The target is a pyridine nucleotide-disulfide oxidoreductase from Mycobacteriaceae, possibly a single domain of it: MISADDVRGLLRSDEKDAVLVVIEGRAEVIGAGKLASADYRGALEVVSRDDLVRRIGESPSEREVDEQAAQLDTAVSELGG

The starting binder is an antibody Fv: VH: QVQLVQSGAEVKKPGSSVKVSCKASGGSGSVYIMSWVRQAPGQGLEWMGWIIPIYQKPNYAQKFQGRVIITADESSNTAYMELNSLKSEDTAVYYCAKVSEPNDDDPPPPGPSGYAIWGQGTMVTVSS VL: DIVLTQTPLSLPVSLGDQASISCRSSQSLQDSKGEDRLHWYLQKPGQSPKLLIYKVSNLFSGVPDRFSGSGSGTDFTLKISRVEAEDLGVYFCSQNDDKGRRTFGAGTKLELK

Predicted complex (target, then binder):
Amino acid sequence: MISADDVRGLLRSDEKDAVLVVIEGRAEVIGAGKLASADYRGALEVVSRDDLVRRIGESPSEREVDEQAAQLDTAVSELGG
Amino acid sequence: QVQLVQSGAEVKKPGSSVKVSCKASGGSGSVYIMSWVRQAPGQGLEWMGWIIPIYQKPNYAQKFQGRVIITADESSNTAYMELNSLKSEDTAVYYCAKVSEPNDDDPPPPGPSGYAIWGQGTMVTVSS
Amino acid sequence: DIVLTQTPLSLPVSLGDQASISCRSSQSLQDSKGEDRLHWYLQKPGQSPKLLIYKVSNLFSGVPDRFSGSGSGTDFTLKISRVEAEDLGVYFCSQNDDKGRRTFGAGTKLELK
Repeated sequence: MISADDVRGLLRSDEKDAVLVVIEGRAEVIGAGKLASADYRGALEVVSRDDLVRRIGESPSEREVDEQAAQLDTAVSELGG
Repeated sequence: QVQLVQSGAEVKKPGSSVKVSCKASGGSGSVYIMSWVRQAPGQGLEWMGWIIPIYQKPNYAQKFQGRVIITADESSNTAYMELNSLKSEDTAVYYCAKVSEPNDDDPPPPGPSGYAIWGQGTMVTVSS
Repeated sequence: DIVLTQTPLSLPVSLGDQASISCRSSQSLQDSKGEDRLHWYLQKPGQSPKLLIYKVSNLFSGVPDRFSGSGSGTDFTLKISRVEAEDLGVYFCSQNDDKGRRTFGAGTKLELK
């Protein structure tokens, strides 16, 4: 569910206060302001860009990106079984 | 197999706060989601929230939003649940719990979505 | 919130009896994959809950095959084919959504007559 492309997309997003969410079985990067909107009712915020950067930096290696994607995918899987 | 060991029983006055710890040990490694559930005496179970420890990202049951703070310390494999503004109805056993761990060398597959692993519980008594 | 209603709340039995416990949900528990995320726990006096059955009918590791689960959608049943002394305690059903939010039934106390 969470891929390395999703992690890269979060790091590179132009959105203000970007967050990675899970909604309707897919991962998506949005600005945090959209979490209150009708289109994202039911979305689960998984990680903010700021928190991701705090953990792996702004320019992580491909290995670091792959590792975070795997960890996030595991966490999301445990939530939904 | 991972084991969850919680902090000891506490007696608190109304209006105070309590912070319960839950240390994970054993098993294959990281805890990806830690959950908190409580049980008032003679009552059923009530989910309070969960946390993604590696990102300090909590999610709370609406009933506890604003009163509960769930945190984690990744380096010590310990999660914490703090409940503020305690009332007598907060008297309960507080549990940490998680779903099954994956088999050794693989990421967890979608597997049991029930809580397979529970801490021993922490009795919190709120009395004047 | 999804409400789970268990019946009966108390189930007196003799050892060797068949026991049946019902859990009804206020709305369908079926997820996007067509699975019902309905689970059963046993809590013995002074102990933490223990997972017995996950996703309706799957026995958790170490659980004896005298336990079985069935149902779909809103109506679910736990059965014990021959009650043993170690089976006494309180049984809870529980559900989770795809965000890890959970609710529990009020419990059914399985006790000797």

Antibody residues carry H: or L: for the heavy or light chain, and residues without a prefix are the target's. Numbering is sequential along each chain, not by an antibody scheme. All structures and outcomes here are model predictions, and experiments might show something different.

The site comprises a strand (Leu44 to Val47) with the loop before it, a helix bearing Arg55, and a helix running through Gln71, Ala75, Glu78 and Leu79 to the end of the sequence at Gly81. The heavy chain covers the strand and helices, while the light chain mostly meets backbone near Gly42 and from Leu79 onward.

## Mutant 1

Q: H:Trp50, in CDR-H2, lies against Leu44 and Leu79. What does H:W50L do?

A: The mutant ranks far lower than the start, and the model cannot place it reliably on the target. Leucine is also hydrophobic, but probably too small to cover both target leucines as the broad indole does.

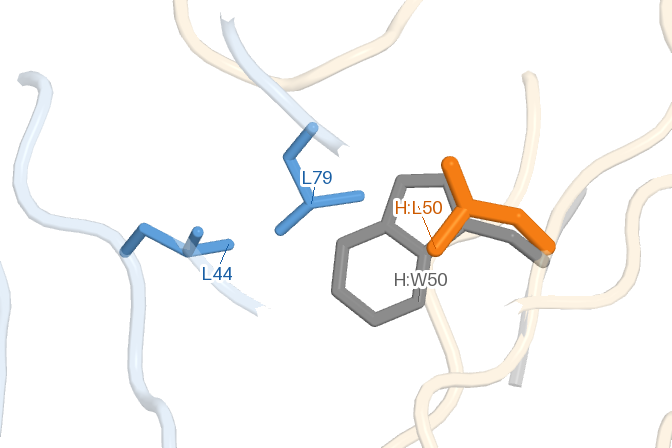
H:W50L laid onto the earlier design's pose near Leu44 and Leu79, with the old side chain gray, the new one orange and target residues blue. The close-ups each come from a single predicted structure, whose polar contacts are dashed; the description keeps to bonds found in a majority of the models.

## Mutant 2

Q: H:Ile54 touches Arg55 and Gln71 and makes a backbone hydrogen bond to Arg55. H:Val99, in CDR-H3, rests on Glu78. How does H:I54W+H:V99H fare?

A: Predicted affinity decreases sharply. H:Trp54 keeps only the packing on Arg55. H:His99 adds a hydrogen bond to Glu78's backbone, but H:Tyr32 loses Ala75. The larger rings may crowd the interface, though neither can be blamed individually.

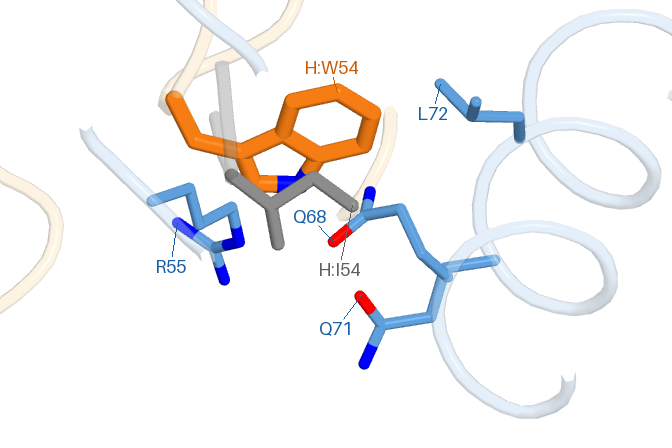
H:I54W beside Arg55, Gln68, Gln71 and Leu72.

## Mutant 3

Q: What if H:I54E alone puts a negative charge where isoleucine meets Arg55 and Gln71?

A: It ranks about level with the start, which stays the running best. H:Glu54 forms a salt bridge with Arg55 and a hydrogen bond to Gln68, but loses Gln71 and the backbone bond. The gains may simply offset those losses and the cost of desolvating a charge.

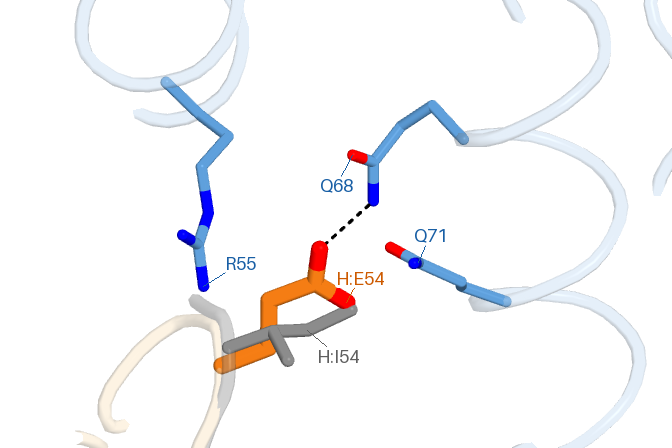
H:I54E with Arg55, Gln68 and Gln71.

## Mutant 4

Q: How does H:I54L, which only moves a branch in that same side chain, compare?

A: Predicted affinity is essentially unchanged, and the start is kept. Leucine still touches Arg55 and Gln71, without the backbone bond. This position seems to accept medium-sized side chains of quite different chemistry.

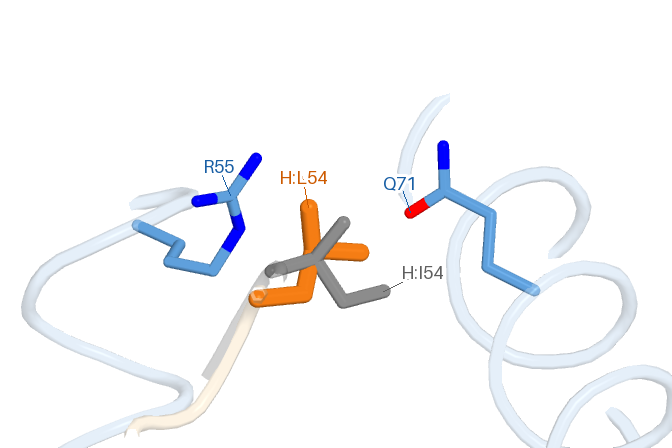
H:I54L next to Arg55 and Gln71.

## Mutant 5

Q: H:Lys57, in CDR-H2, lies along Glu45 and forms a salt bridge with it. What follows from H:K57T?

A: The mutant comes out far ahead in the prediction and becomes the running best. Threonine touches Glu45 and Val46 and hydrogen-bonds to Val46's backbone. H:Ile52 now reaches Val46 too, while H:Tyr55 trades packing on Asp51 and Leu52 for Gln68. A short polar side chain probably seats the loop against the strand better than a flexible lysine, even without the salt bridge.

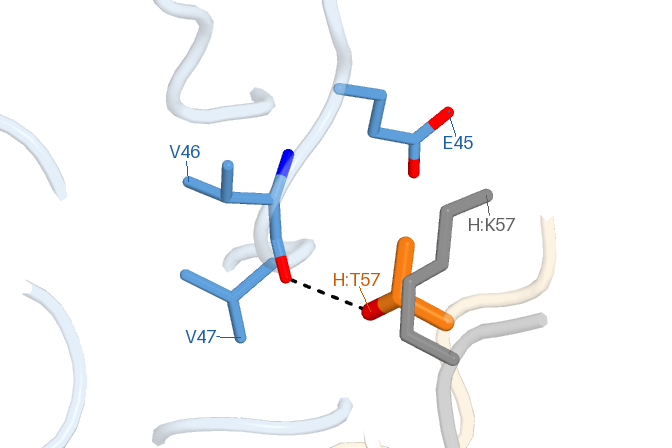
H:K57T along Glu45, Val46 and Val47.

## Mutant 6

Q: In CDR-H1, H:Tyr32 spreads over Gln71, Thr74, Ala75 and Glu78. In CDR-H3, H:Glu101 just grazes Glu78. Where does H:Y32H+H:E101S land?

A: It is superior by the score, so both substitutions join the running best. H:His32 hydrogen-bonds to Gln71 and Glu78 while still covering Thr74, Ala75 and Glu78, and H:Ser101 also bonds to Glu78. Adding donors and removing a like charge plausibly suits that glutamate, but the credit cannot be divided.

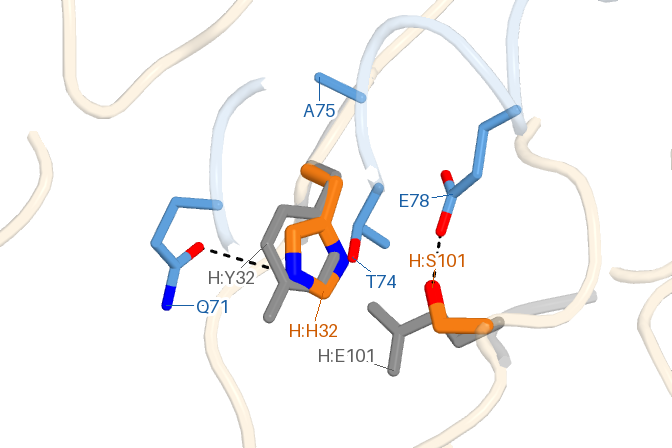
H:Y32H+H:E101S around Gln71, Thr74, Ala75 and Glu78.

## Mutant 7

Q: H:Ser100 makes only slight contact with Glu78. Does H:S100G change anything?

A: The prediction hardly moves, and serine stays. Glycine has no lasting target contact, H:Ser101 loses its bond to Glu78, and H:Pro102 leaves Thr74. Those contacts may contribute little.

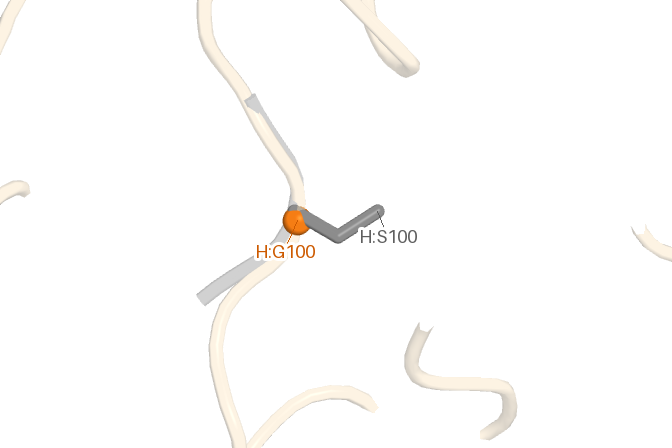
H:S100G, with no target residue near enough to draw.

## Mutant 8

Q: H:Ile33 sits on Ala75 and Leu79, and H:Ser101 bonds to Glu78. In CDR-L3, L:Asn96 brushes Leu79 and Gly80, and L:Arg102 brushes Glu78. What comes of H:I33N+H:S101G+L:N96M+L:R102K?

A: By the model, this mutant is much less likely to bind, and no dependable arrangement emerges. A polar asparagine on the hydrophobic patch is one suspect, but any of the four substitutions could contribute.

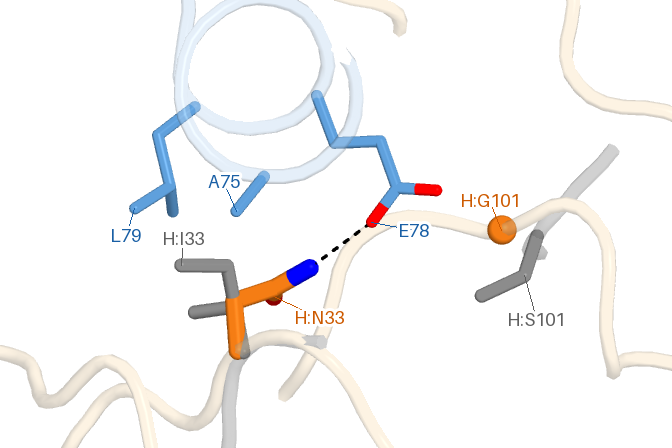
H:I33N+H:S101G near Ala75, Glu78 and Leu79.

## Mutant 9

Q: L:Asp98, in CDR-L3, skims Leu79, Gly80 and Gly81. What is the effect of L:D98P?

A: It ranks lower than the running best. Proline's contacts remain faint, now including Leu44, and L:Arg37 loses its hydrogen bond to Gly80's backbone. The aspartate may help organize the light-chain loops, a role its direct contacts would not reveal.

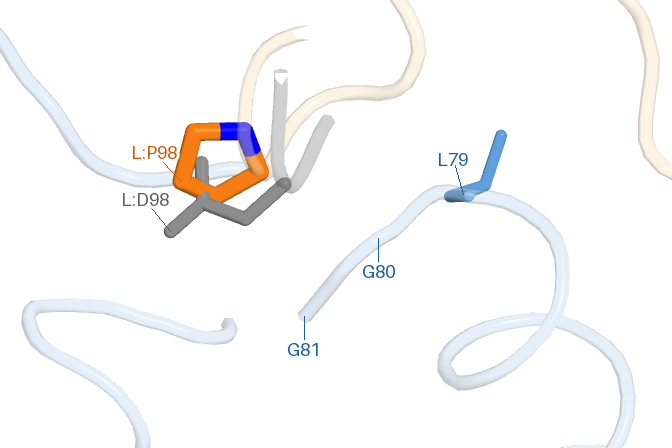
L:D98P beside Leu79, Gly80 and Gly81.

## Mutant 10

Q: L:Gly100 and Leu79 share a backbone-to-backbone hydrogen bond. What happens when L:G100A adds a methyl group?

A: The mutant is markedly inferior by the score. Alanine touches Leu79, but the hydrogen bond is gone. L:Lys99 switches its bond from the backbone of Gly42 to that of Arg41, and H:Ile52 loses Ala75. The close approach probably depends on glycine's small size or its backbone freedom.

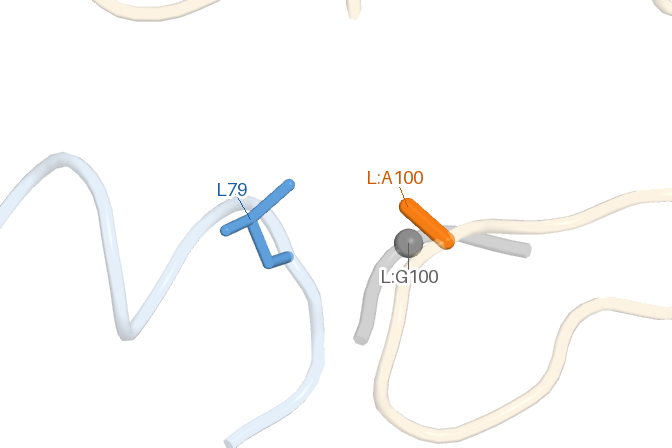
L:G100A against Leu79.

## Mutant 11

Q: H:I33Y puts an aromatic ring where isoleucine meets Ala75 and Leu79. How does it rank?

A: It falls far behind in the prediction. Tyrosine touches Glu78 and Leu79 but not Ala75. H:His32 loses its bond to Gln71 and its packing on Glu78, and H:Ile52 leaves Val46. The ring seems to fit poorly in a space suited to isoleucine, displacing its neighbors.

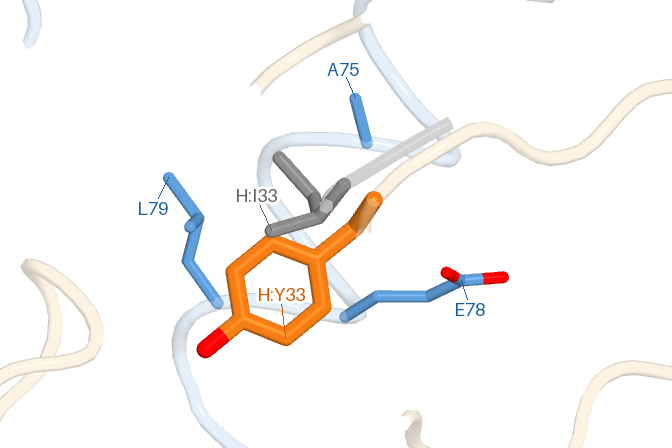
H:I33Y with Ala75, Glu78 and Leu79.

## Mutant 12

Q: H:Ser28 and H:Ser30 in CDR-H1, H:Gln56 in CDR-H2 and H:Gly111 in CDR-H3 all lack lasting target contacts. What does H:S28T+H:S30N+H:Q56G+H:G111P bring?

A: Predicted affinity increases, and all four substitutions enter the running best. Only H:Asn30 engages the target, hydrogen-bonding to Gln71. Elsewhere, H:Gly114 and L:Arg102 gain bonds to Gly81's backbone, and L:Asn96 to Gly80's. Altered loop shapes may bring these groups into place, but no substitution is tested alone.

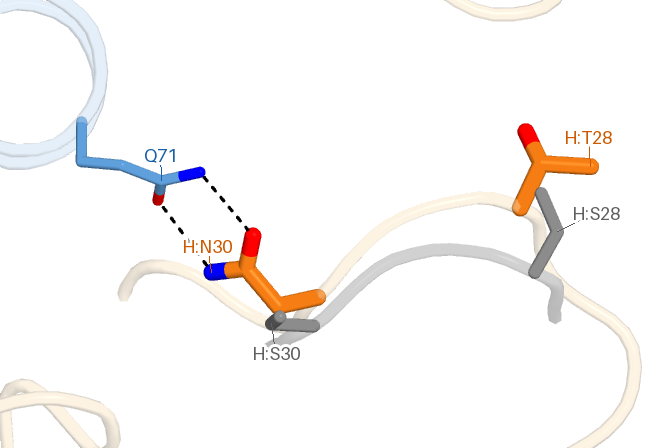
H:S30N+H:S28T, shown with Gln71.

## Mutant 13

Q: L:Asp97 and L:Asp98 lightly touch Leu79 and Gly80. What is the result of L:D97F+L:D98N?

A: The pair ranks much lower than the running best. Neither new residue stays in contact with the target. H:Asn59 gains a bond to Glu45's backbone, but H:Asn30, H:His32 and L:Lys99 lose theirs to Gln71, Glu78 and Gly42. The aspartates may support the loop's shape, although the separate effects are unknown.

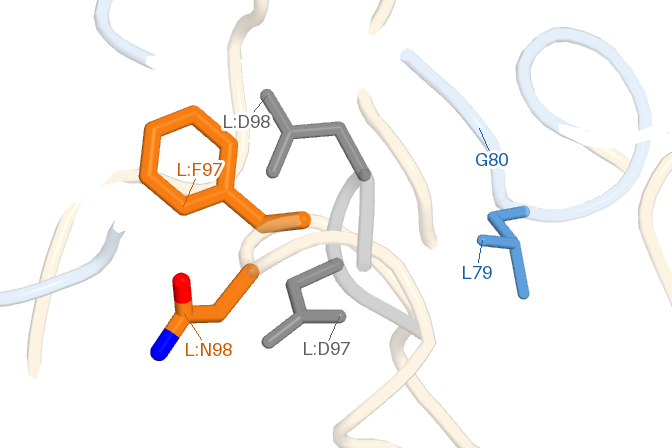
L:D97F+L:D98N near Leu79 and Gly80.

## Mutant 14

Q: H:Ile33 covers Ala75 and Leu79, and H:Trp50 covers Leu44 and Leu79. How does the smaller pair H:I33V+H:W50F do?

A: It is less likely to bind, by the model. Both positions keep their partners, yet the bonds from H:Gly114 and L:Arg102 to Gly81 and from L:Asn96 to Gly80 disappear. One or both substitutions may loosen the fit around Leu79, unsettling the residues after it.

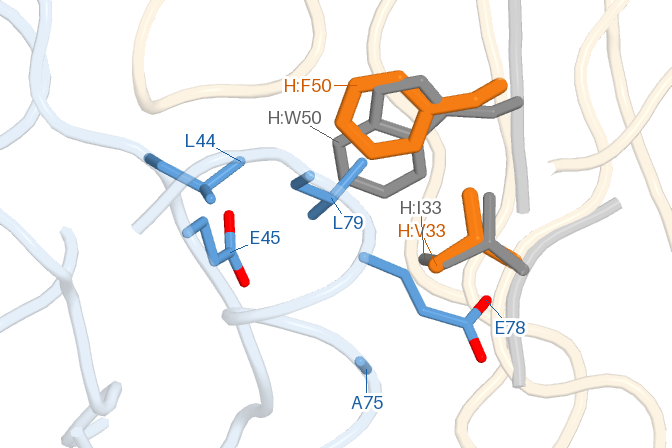
H:I33V+H:W50F among Leu44, Glu45, Ala75, Glu78 and Leu79.

## Mutant 15

Q: L:Asn96 now hydrogen-bonds to the backbone of Gly80 and Gly81. What does L:N96H do there?

A: The two designs are about even in the prediction, so asparagine stays. Histidine rests on Gly80 and still bonds to Gly81. L:Lys55 gains a bond to Gly81 as H:Gly114 and L:Arg102 lose theirs. The target's tail seems able to exchange one polar partner for another.

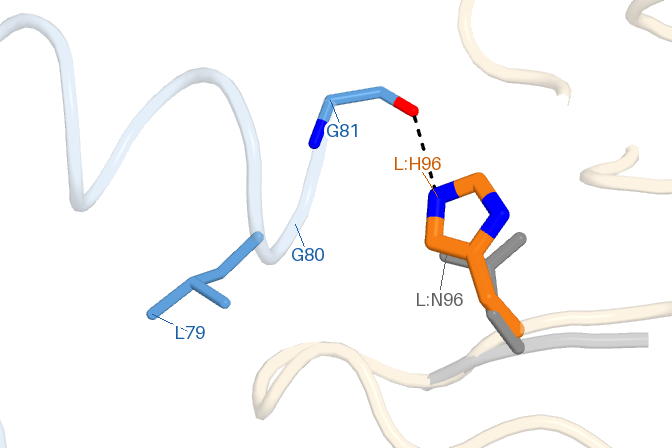
L:N96H with Leu79, Gly80 and Gly81.

## Mutant 16

Q: What about L:N96L, a nonpolar replacement for the same asparagine facing Gly80 and Gly81?

A: Predicted affinity decreases steeply. Leucine touches Leu79 and Gly80 but cannot form side-chain hydrogen bonds. Farther away, H:Thr57 loses its packing on Glu45 and its bond to Val46, and H:Ile52 leaves Val46. Given the histidine result, this position appears to need a polar partner for the target's backbone.

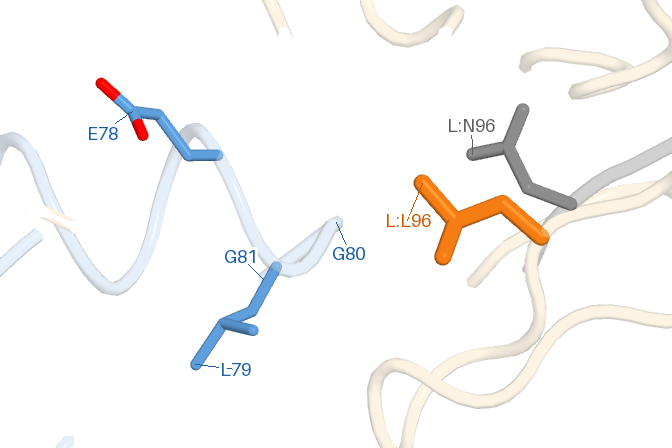
L:N96L beside Glu78, Leu79, Gly80 and Gly81.

## Mutant 17

Q: H:Pro112, in CDR-H3, lies on Glu78, and L:Arg102 bonds to Gly81's backbone. How does H:P112N+L:R102H compare?

A: It ranks about the same, leaving the running best in place. H:Asn112 touches Gly80 and bonds to its backbone, while L:His102 has no lasting contact. L:Asp98 gains a backbone bond to Gly81, but H:Gly114 loses its own, and L:Asn96 loses its bond to Gly80. Gains and losses probably cancel.

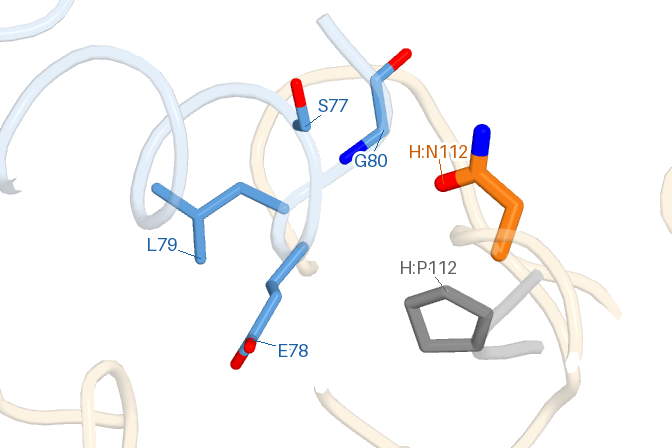
H:P112N near Ser77, Glu78, Leu79 and Gly80, with the old binder laid onto the new pose.

## What the target wants

The best design overall is mutant 12, which carries H:S28T+H:S30N+H:Y32H+H:Q56G+H:K57T+H:E101S+H:G111P and the original light chain. It ranks far higher than the start, and the model is confident in its interface.

Its sequence is: VH: QVQLVQSGAEVKKPGSSVKVSCKASGGTGNVHIMSWVRQAPGQGLEWMGWIIPIYGTPNYAQKFQGRVIITADESSNTAYMELNSLKSEDTAVYYCAKVSSPNDDDPPPPPPSGYAIWGQGTMVTVSS VL: DIVLTQTPLSLPVSLGDQASISCRSSQSLQDSKGEDRLHWYLQKPGQSPKLLIYKVSNLFSGVPDRFSGSGSGTDFTLKISRVEAEDLGVYFCSQNDDKGRRTFGAGTKLELK

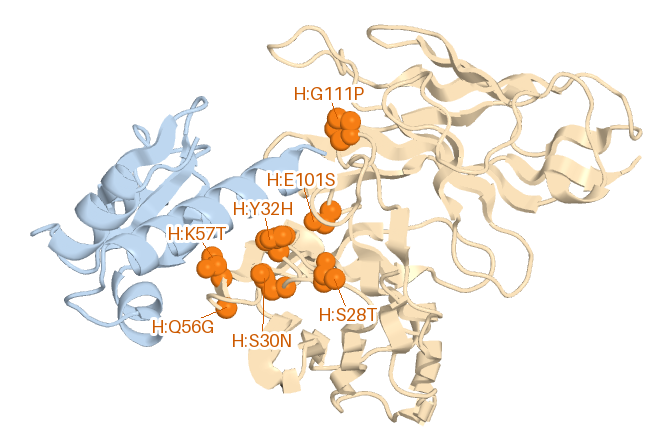
The final complex, with the target pale blue, the binder pale orange and side chains that differ from the start as orange spheres.

The predictions favor a snug hydrophobic center, with H:Trp50 and H:Ile33 covering Leu44, Ala75 and Leu79. Beside it, they favor a short hydrogen-bonding side chain, H:Thr57, against the strand at Val46, and neutral polar groups such as H:Asn30 and H:His32 facing Gln71 and Glu78, though these two arrive with other substitutions. H:Ile52, H:Tyr55 and the salt bridge from H:Glu74 to Arg55 persist but are never varied. Position H:54 accepts isoleucine, leucine or glutamate.

At the target's tail, the predictions favor partners for backbone hydrogen bonds: glycine at L:100 and asparagine or histidine at L:96, with L:Asp97 and L:Asp98 left in place. They weigh against shrinking H:Trp50, putting tyrosine at H:33, adding bulk at H:54 and H:99 together, placing even a methyl at L:100, and making L:96 hydrophobic.